# Side-chain replacements in a nanobody against a YhcG N-terminal domain-containing protein

The target, a bacterial YhcG N-terminal domain-containing protein: MQIQRQNLYTKVIELLNQARQNVTQTINNAMATAYFEIGRMIIEEEQQGKERAEYGKQILNELSERLVVELGKGFSKRNLEQMRQFYLTYSIAQTVSAQFKLTWSHYLKLMRIKDLNERNFYEIEALKNNWSLRELQRQYDSALYTRLTLSKNKKEILSRCM

The starting nanobody, numbered sequentially along the chain: DVQLVESGGGLVHPGGSLRLSCAASGRTSRTYMMGWFRQAPGKDREFVAAIWFSGDYIYYADSVQGRFTISRDNDKNSVYLQMNSLKPEDTAVYYCAAELKRSSPVIGRVNYYWGRGTQVTVSS

A model of the two together, with the target as the first chain:
Amino acid sequence: MQIQRQNLYTKVIELLNQARQNVTQTINNAMATAYFEIGRMIIEEEQQGKERAEYGKQILNELSERLVVELGKGFSKRNLEQMRQFYLTYSIAQTVSAQFKLTWSHYLKLMRIKDLNERNFYEIEALKNNWSLRELQRQYDSALYTRLTLSKNKKEILSRCM
Amino acid sequence: DVQLVESGGGLVHPGGSLRLSCAASGRTSRTYMMGWFRQAPGKDREFVAAIWFSGDYIYYADSVQGRFTISRDNDKNSVYLQMNSLKPEDTAVYYCAAELKRSSPVIGRVNYYWGRGTQVTVSS
């Protein structure tokens, strides 16, 4: 009876933890998707402005001023520029993923990585291992991708020389 | 909906050149990004080049930078890939891709419309 109740408690705790993680990932996806679409809207407006005589206007300054008044902090010109870059960066990603599962801060770090394969590697590892922002930065600073790529290449070279 | 038709593939010797074309038809007023991907036998499809409607944003894969040039003619709803200094490693089926304007937020990153592809073969 006591052992069977402990199995129940473990299963219920696991279920609740999974539910909480799913809620977190759903919130992350909603927010990152919104920032992606804001970035796309900025690009679309810039492209339409080039077709009109309004090319060169300060779209981001005006948008930032309006959004800061309506929604508060988080819509600085710099953050809008990063949303624009987020759209450009992830609209050409090679891996097909249905959702953005990391936080906005994670994607801000990942966008600094110019190599598509390296960026995808760190995104996948951060999600798989539930890395915090600090852990993502630490793993990147320690050049994990480069170390694993060199190790894999040595193994592949040795096998091909047989 | 948008239909993409590639042309200009063929057989060429190493060091040669080819120009690929992709004509878009249908709801082409919604095509904001157009680009090229390629797939060699037994490999995953990989990004080659992309260009946005305005021409201000152009990206290339590292493997083609400096050898390939993407361009766009918005009046003809067409995108072009000039491929110079071709290598055997460039042998692949080249697919045209287009991203359309979305009317609402989409769960996920990008949904492309794809062409059927055109074969490029670089060999002696």
């Amino acid at each position: 009876m006591q052992i069977q109740r402990q199995n129940l408690y473990t299963k219920v705790i696991e279920l609740l933890n999974q539910a909480r993680q799913n809620v977190t990932q759903t919130i992350n996806n909603a927010m990152a998707t919104a920032y992606f679409e804001i970035g796309r809207m900025i690009i679309e407006e810039e492209q339409q402005g080039k077709e009109r005589a309004e090319y060169g206007k300060q779209i981001l300054n005006e948008l930032s001023e309006r959004l800061v008044v309506e929604l508060g902090k988080g819509f600085s010109k710099r953050n809008l520029e990063q949303m624009r870059q987020f759209y450009l960066t992830y609209s050409i990603a090679q891996t097909v993923s249905a959702q953005f599962k990391l936080t906005w801060s994670h994607y801000l770090k990942l966008m600094r990585i110019k190599d598509l394969n390296e960026r995808n590697f760190y995104e996948i590892e951060a999600l798989k291992n539930n890395w915090s922002l600090r852990e993502l930065q630490r793993q990147y600073d320690s050049a994990l991708y480069t170390r694993l790529t060199l190790s894999k290449n040595k193994k592949e070279i040795l096998s091909r020389c047989m | 909906d948008v239909q993409l038709v590639e042309s200009g593939g063929g057989l060429v010797h190493p060091g040669g050149s080819l120009r690929l074309s992709c004509a878009a038809s249908g709801r082409t007023s919604r095509t904001y990004m157009m680009g090229w991907f390629r797939q060699a036998p037994g490999k995953d499809r990989e990004f080659v080049a992309a260009i946005w409607f305005s021409g201000d944003y152009i990206y290339y894969a590292d493997s083609v930078q400096g050898r390939f040039t993407i361009s766009r003619d918005n009046d003809k709803n067409s995108v072009y890939l000039q491929m110079n200094s071709l290598k055997p490693e460039d042998t692949a089926v080249y697919y045209c891709a287009a991203e359309l304007k979305r009317s609402s937020p989409v769960i996920g990153r990008v949904n492309y419309y794809w062409g059927r592809g055109t074969q490029v073969t670089v060999s002696s």

All structures and effects described here come from computation, and none has been measured by experiment.

## Step 1: Leu100→Phe and Arg109→Ser

Grafting Leu100→Phe and Arg109→Ser onto CDR3 of the starting design improves its predicted grip. Leu100 only grazes target Arg40, and Phe100 finds no lasting partner. Arg109 lies against target Tyr90 and Phe100 and pairs with Glu123, whereas Ser109 just brushes target Glu37.

The nanobody shifts, bringing its Tyr32 onto target Arg40 and into a hydrogen bond with target Glu44. Any benefit probably lies in this repositioning, since both replaced positions lose contact. The double variant becomes the parent.

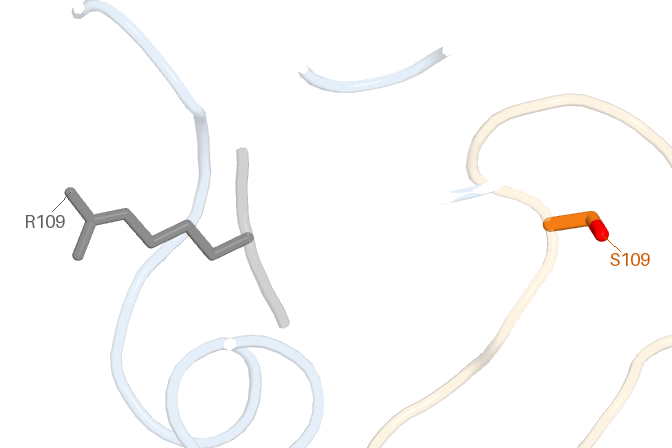
Arg109→Ser, with the old binder laid onto the new pose, the old side chain gray and the new one orange; target residues, blue in these close-ups, are too distant to be drawn here. Here and below, any dashes link polar atoms that lie close in one sampled model; the discussion ignores those that don't recur across predictions.

## Step 2: Tyr32→Phe and Gly108→Ser

When Tyr32→Phe and Gly108→Ser are introduced, modelled binding is essentially unchanged. In CDR1, removing the hydroxyl costs hydrogen bonds to target Arg40 and Glu44, but the ring keeps both neighbours and also meets Ile43, Gln47 and Tyr87. Broader packing may offset the lost bonds. In CDR3, serine skims target Thr33 just as glycine does. The parent stays.

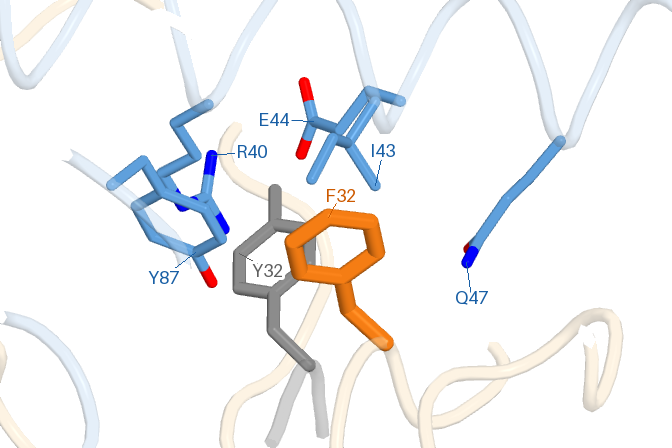
Tyr32→Phe with target Arg40, Ile43, Glu44, Gln47 and Tyr87.

## Step 3: Tyr112→Trp

Tyr112→Trp, in CDR3, is predicted to disfavor complex formation. Tyrosine rests against target Ser91, Gln94 and Thr95, while tryptophan keeps only Ser91. The bulkier indole apparently fits less well where the target helix runs into a loop, and Tyr112 is retained.

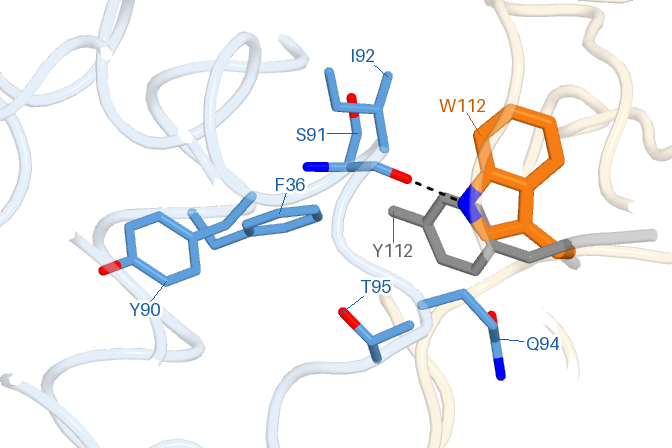
Tyr112→Trp with target Phe36, Tyr90, Ser91, Ile92, Gln94 and Thr95.

## Step 4: Tyr59→Phe and Glu99→Trp

Introduced together, Tyr59→Phe and Glu99→Trp produce a large loss in predicted binding. In the parent, Tyr59 of CDR2 leans on target Leu88, and Glu99 of CDR3 hydrogen-bonds to target Tyr87 and Ser91. The variant cannot be placed reliably, so its contacts are unknown. Exchanging a carboxylate that accepts hydrogen bonds for a large indole is the likelier cause, though it is not tested alone. Neither replacement is kept.

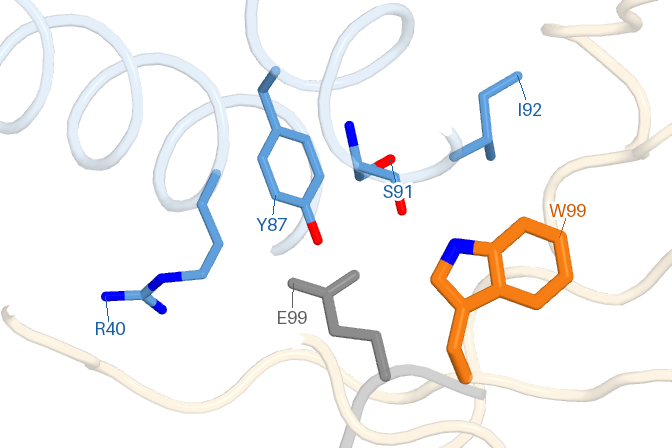
Glu99→Trp with target Arg40, Tyr87, Ser91 and Ile92.

## Step 5: Gly55→Arg

Taken alone, the Gly55→Arg variant is expected to bind more tightly than the parent. Neither residue holds a persistent target contact from this CDR2 position, so local contacts do not explain the gain.

The pose moves again. Binder Arg30 and the Thr31 backbone engage target Gln47, and the Ser109 backbone bonds to target Arg40, while binder Trp52 loses its hydrogen bond to target Tyr87. The effect may be indirect, through the shape or charge of the loop. Arg55 is carried forward.

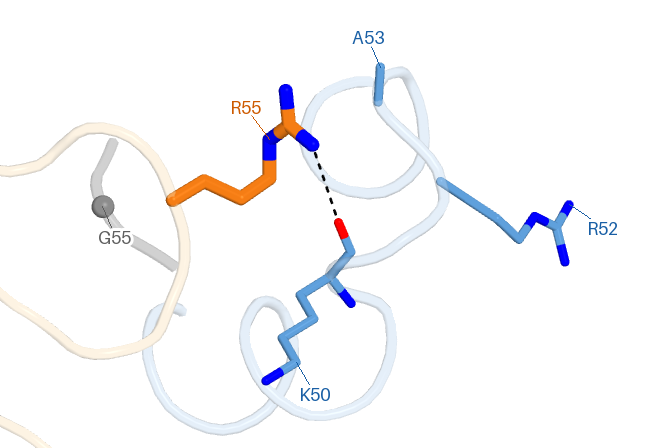
Gly55→Arg, with the old binder laid onto the new pose, beside target Lys50, Arg52 and Ala53.

## Step 6: Glu99→Asp

For Glu99→Asp, no real effect on affinity is expected. Glutamate forms a salt bridge with target Arg40 and a hydrogen bond with Tyr87; aspartate, a methylene shorter, scarcely reaches either. Binder Tyr32 and Lys101 also lose bonds to target Glu44. A new bond from the binder's Val106 backbone to target Arg40 may partly compensate. The parent keeps Glu99.

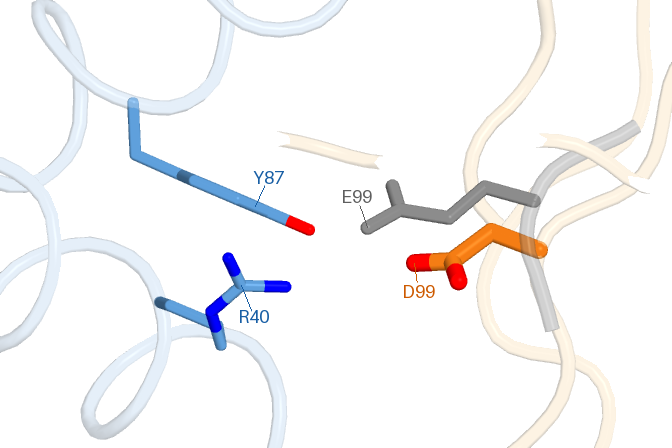
Glu99→Asp with target Arg40 and Tyr87.

## Step 7: Tyr57→Asp and Glu99→Asp

Grafting Tyr57→Asp and Glu99→Asp onto the parent leaves its computed grip about the same. In CDR2, Tyr57 covers target Ile43 and Leu88 and hydrogen-bonds to Glu46. Asp57 keeps Leu88 and forms a salt bridge with target Arg84, which plausibly makes up for the missing ring. Asp99 here bonds to target Tyr87 but lacks the bridge to Arg40. Neither is adopted.

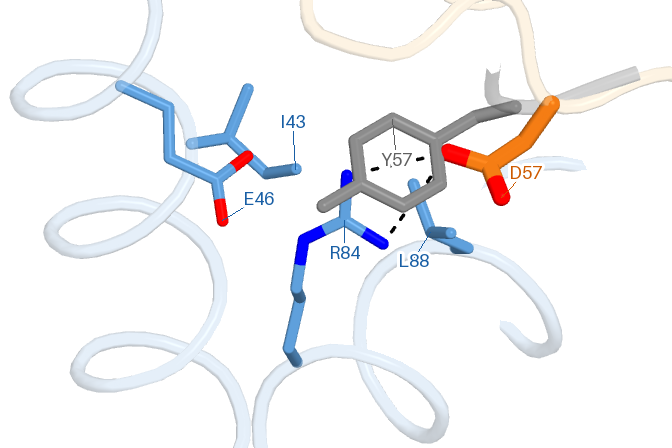
Tyr57→Asp with target Ile43, Glu46, Arg84 and Leu88.

## Step 8: Arg55→Gly and Ile107→Leu

When Arg55→Gly and Ile107→Leu are introduced, predicted binding is weakened. Position 55 has no stable partner either way, while in CDR3 Leu107 sits on target Thr33 and Ala34, away from isoleucine's partner Glu37. The pose shifts, and binder Arg30 and Thr31 release target Gln47. That undoes contacts gained with Arg55, so the reversion may be responsible, although leucine could contribute. The parent stands.

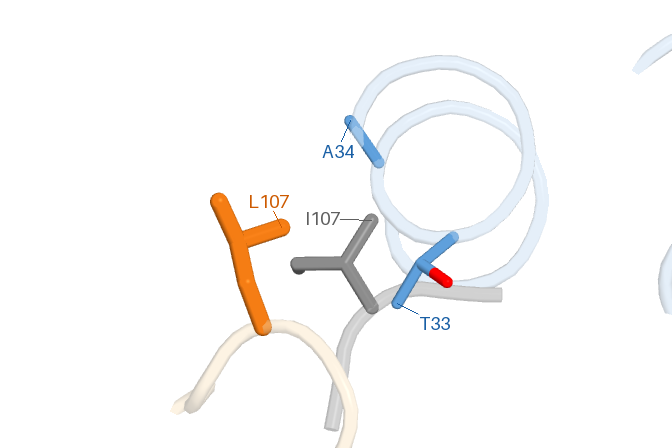
Ile107→Leu, with the old binder laid onto the new pose, beside target Thr33 and Ala34.

## Step 9: Tyr32→Asp and Ser109→Val

Tyr32→Asp with Ser109→Val strongly disfavors complex formation in the model. In the parent, Tyr32 lies against target Glu44 and hydrogen-bonds to it, and the Ser109 backbone bonds to target Arg40. No trustworthy arrangement emerges for the variant. Aspartate would remove the ring and put negative charge beside a glutamate, while branched valine might strain CDR3. The two effects cannot be separated, and both replacements are dropped.

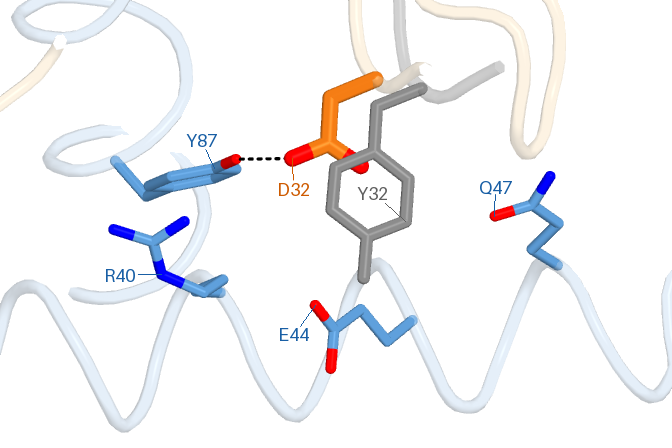
Tyr32→Asp with target Arg40, Glu44, Gln47 and Tyr87.

## Step 10: Ile107→Ala and Tyr112→Pro

Introduced into the parent, Ile107→Ala and Tyr112→Pro produce a steep loss in computed binding. Alanine preserves isoleucine's contact with target Glu37. Proline, however, gives up tyrosine's hydrogen bond to the target Ser91 backbone and makes no durable contact of its own. Binder Tyr32 and Lys101 also lose bonds to target Glu44. This points toward proline, which constrains the backbone too, without proving it. The pair is discarded.

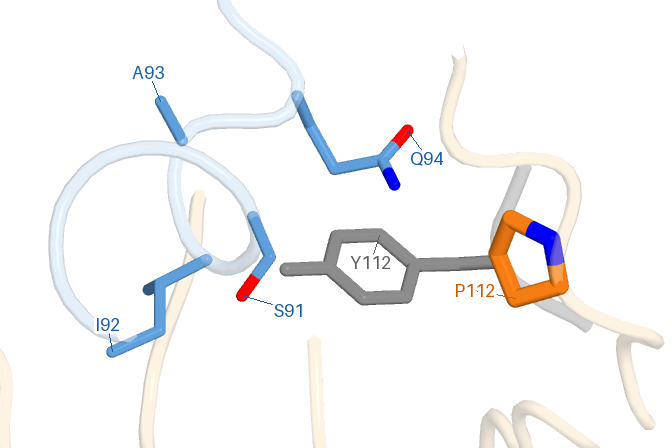
Tyr112→Pro with target Ser91, Ile92, Ala93 and Gln94.

## Step 11: Arg30→Leu and Gly108→Ala

The variant with Arg30→Leu and Gly108→Ala is predicted to bind much less tightly than the parent. Arg30 stretches from CDR1 across target Gln47 and Gln48, a polar patch that leucine fails to hold. The Gly108 backbone bonds to target Glu37, whereas alanine only brushes that residue, Thr33, Ser97 and Ala98. Either loss could matter, and serine's earlier tolerance at 108 argues against a strict need for glycine. The parent is unchanged.

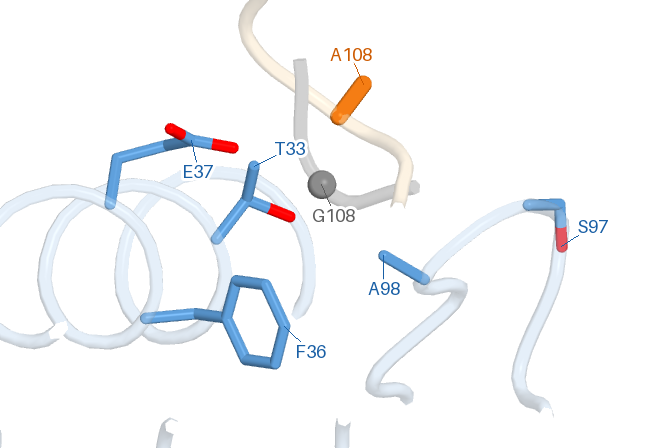
Gly108→Ala with target Thr33, Phe36, Glu37, Ser97 and Ala98.

## Step 12: Ile107→Pro and Ser109→Arg

The expected effect of Ile107→Pro and Ser109→Arg on affinity is beneficial. Proline contacts target Glu37 as isoleucine does, and arginine keeps serine's backbone bond to target Arg40, so the contacts offer no explanation. Proline may stiffen CDR3 in a useful shape, but arginine's share is unknown. Its return suggests that serine itself is not essential to the gain in step 1. Both replacements enter the parent.

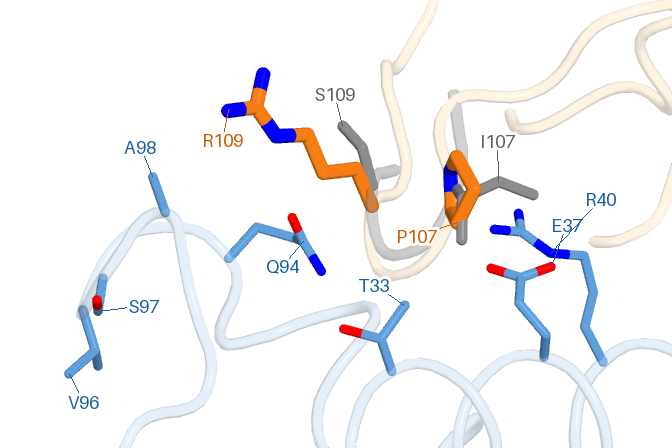
Ser109→Arg and Ile107→Pro with target Thr33, Glu37, Arg40, Gln94, Val96, Ser97 and Ala98.

## Step 13: Ser54→Leu and Val110→Tyr

Grafting Ser54→Leu and Val110→Tyr onto the parent greatly loosens its predicted grip. Ser54 of CDR2 touches target Gln47. Val110 of CDR3 nestles against target Phe36 and Ser91, with its backbone bonded to Gln94. Both replacements add bulk at existing contacts, so crowding is plausible, but the modelled complex is too uncertain to show it. Neither is retained.

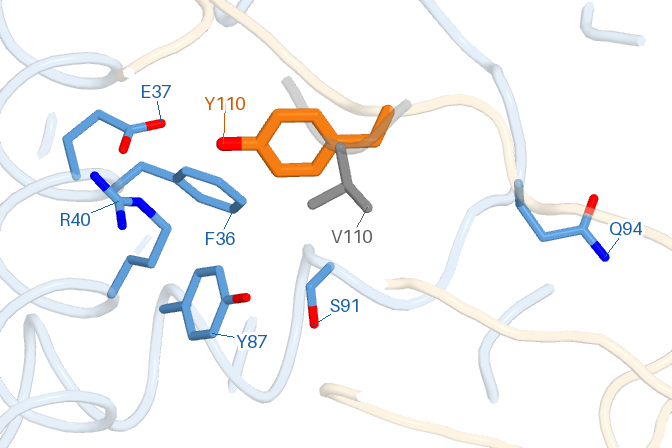
Val110→Tyr with target Phe36, Glu37, Arg40, Tyr87, Ser91 and Gln94.

## Step 14: Tyr59→Ile

When Tyr59→Ile is introduced, computed binding hardly changes. Isoleucine loses the hydrogen bond to target Gln85 but still covers Leu88 and Ile92. Nonpolar contact seems to be the main job here, which adds to the suspicion of Trp99 in step 4. Tyr59 stays.

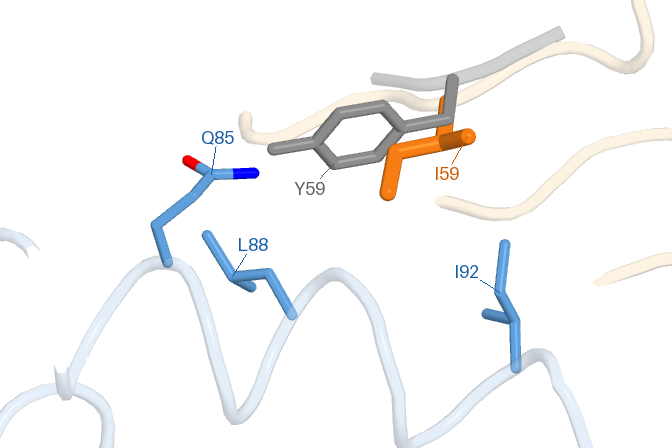
Tyr59→Ile with target Gln85, Leu88 and Ile92.

## Step 15: Arg30→Met and Ser54→Asn

Arg30→Met with Ser54→Asn is predicted to disfavor complex formation heavily. Methionine, like leucine, abandons target Gln47 and Gln48, and asparagine exchanges serine's contact with target Gln47 for glancing ones with it and Glu46. The binder's Thr31 backbone also loses its bond to target Gln47, though Phe53 moves onto that glutamine. Weaker anchoring there is a reasonable reading, with neither replacement isolated. Both are set aside.

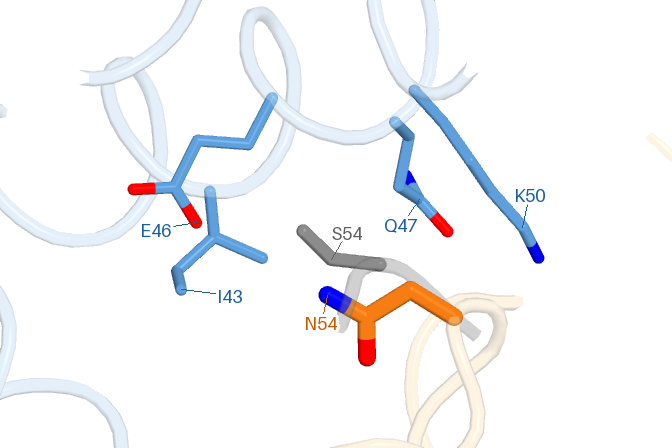
Ser54→Asn with target Ile43, Glu46, Gln47 and Lys50.

## The resulting design

The best design is the one from step 12: DVQLVESGGGLVHPGGSLRLSCAASGRTSRTYMMGWFRQAPGKDREFVAAIWFSRDYIYYADSVQGRFTISRDNDKNSVYLQMNSLKPEDTAVYYCAAEFKRSSPVPGRVNYYWGRGTQVTVSS

It differs from the start by Gly55→Arg, Leu100→Phe and Ile107→Pro, and is predicted to bind far better, with a confidently modelled interface. In this complex, binder Arg55 forms a salt bridge with target Glu46, although it also lies near the like-charged Arg84.

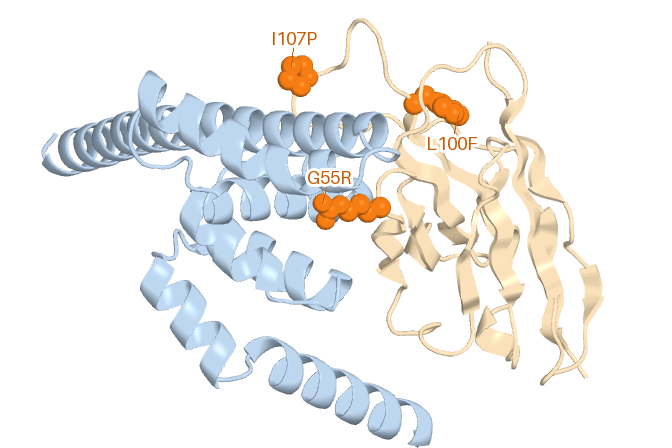
The whole final complex, with the target pale blue, the binder pale orange and side chains that differ from the start as orange spheres.

## What this target wants

The predictions favor nonpolar cover for the target helix bearing Tyr87, Leu88, Ser91 and Ile92. Binder Phe47, Trp52, Tyr57, Tyr59 and Val110 supply it, with isoleucine tolerated at 59 and aspartate at 57. At binder position 112, tyrosine is preferred to tryptophan.

The target helix running through Glu37 to Gln48 calls for polar partners. These include an acid at binder position 99, an aromatic ring at 32 and Lys101 beside target Glu44, and Arg30 with a small Ser54 at target Gln47. The backbone of binder residues 108 and 109 holds target Glu37 and Arg40. Arg55 is favored, as is Pro107 together with Arg109, perhaps for their influence on loop shape and pose.

The predictions argue against variants with a nonpolar residue at binder position 30, aspartate at 32, extra bulk at 54, 99 or 110, or proline at 112. Each of these was tried only alongside another replacement, so the individual cautions remain inferences.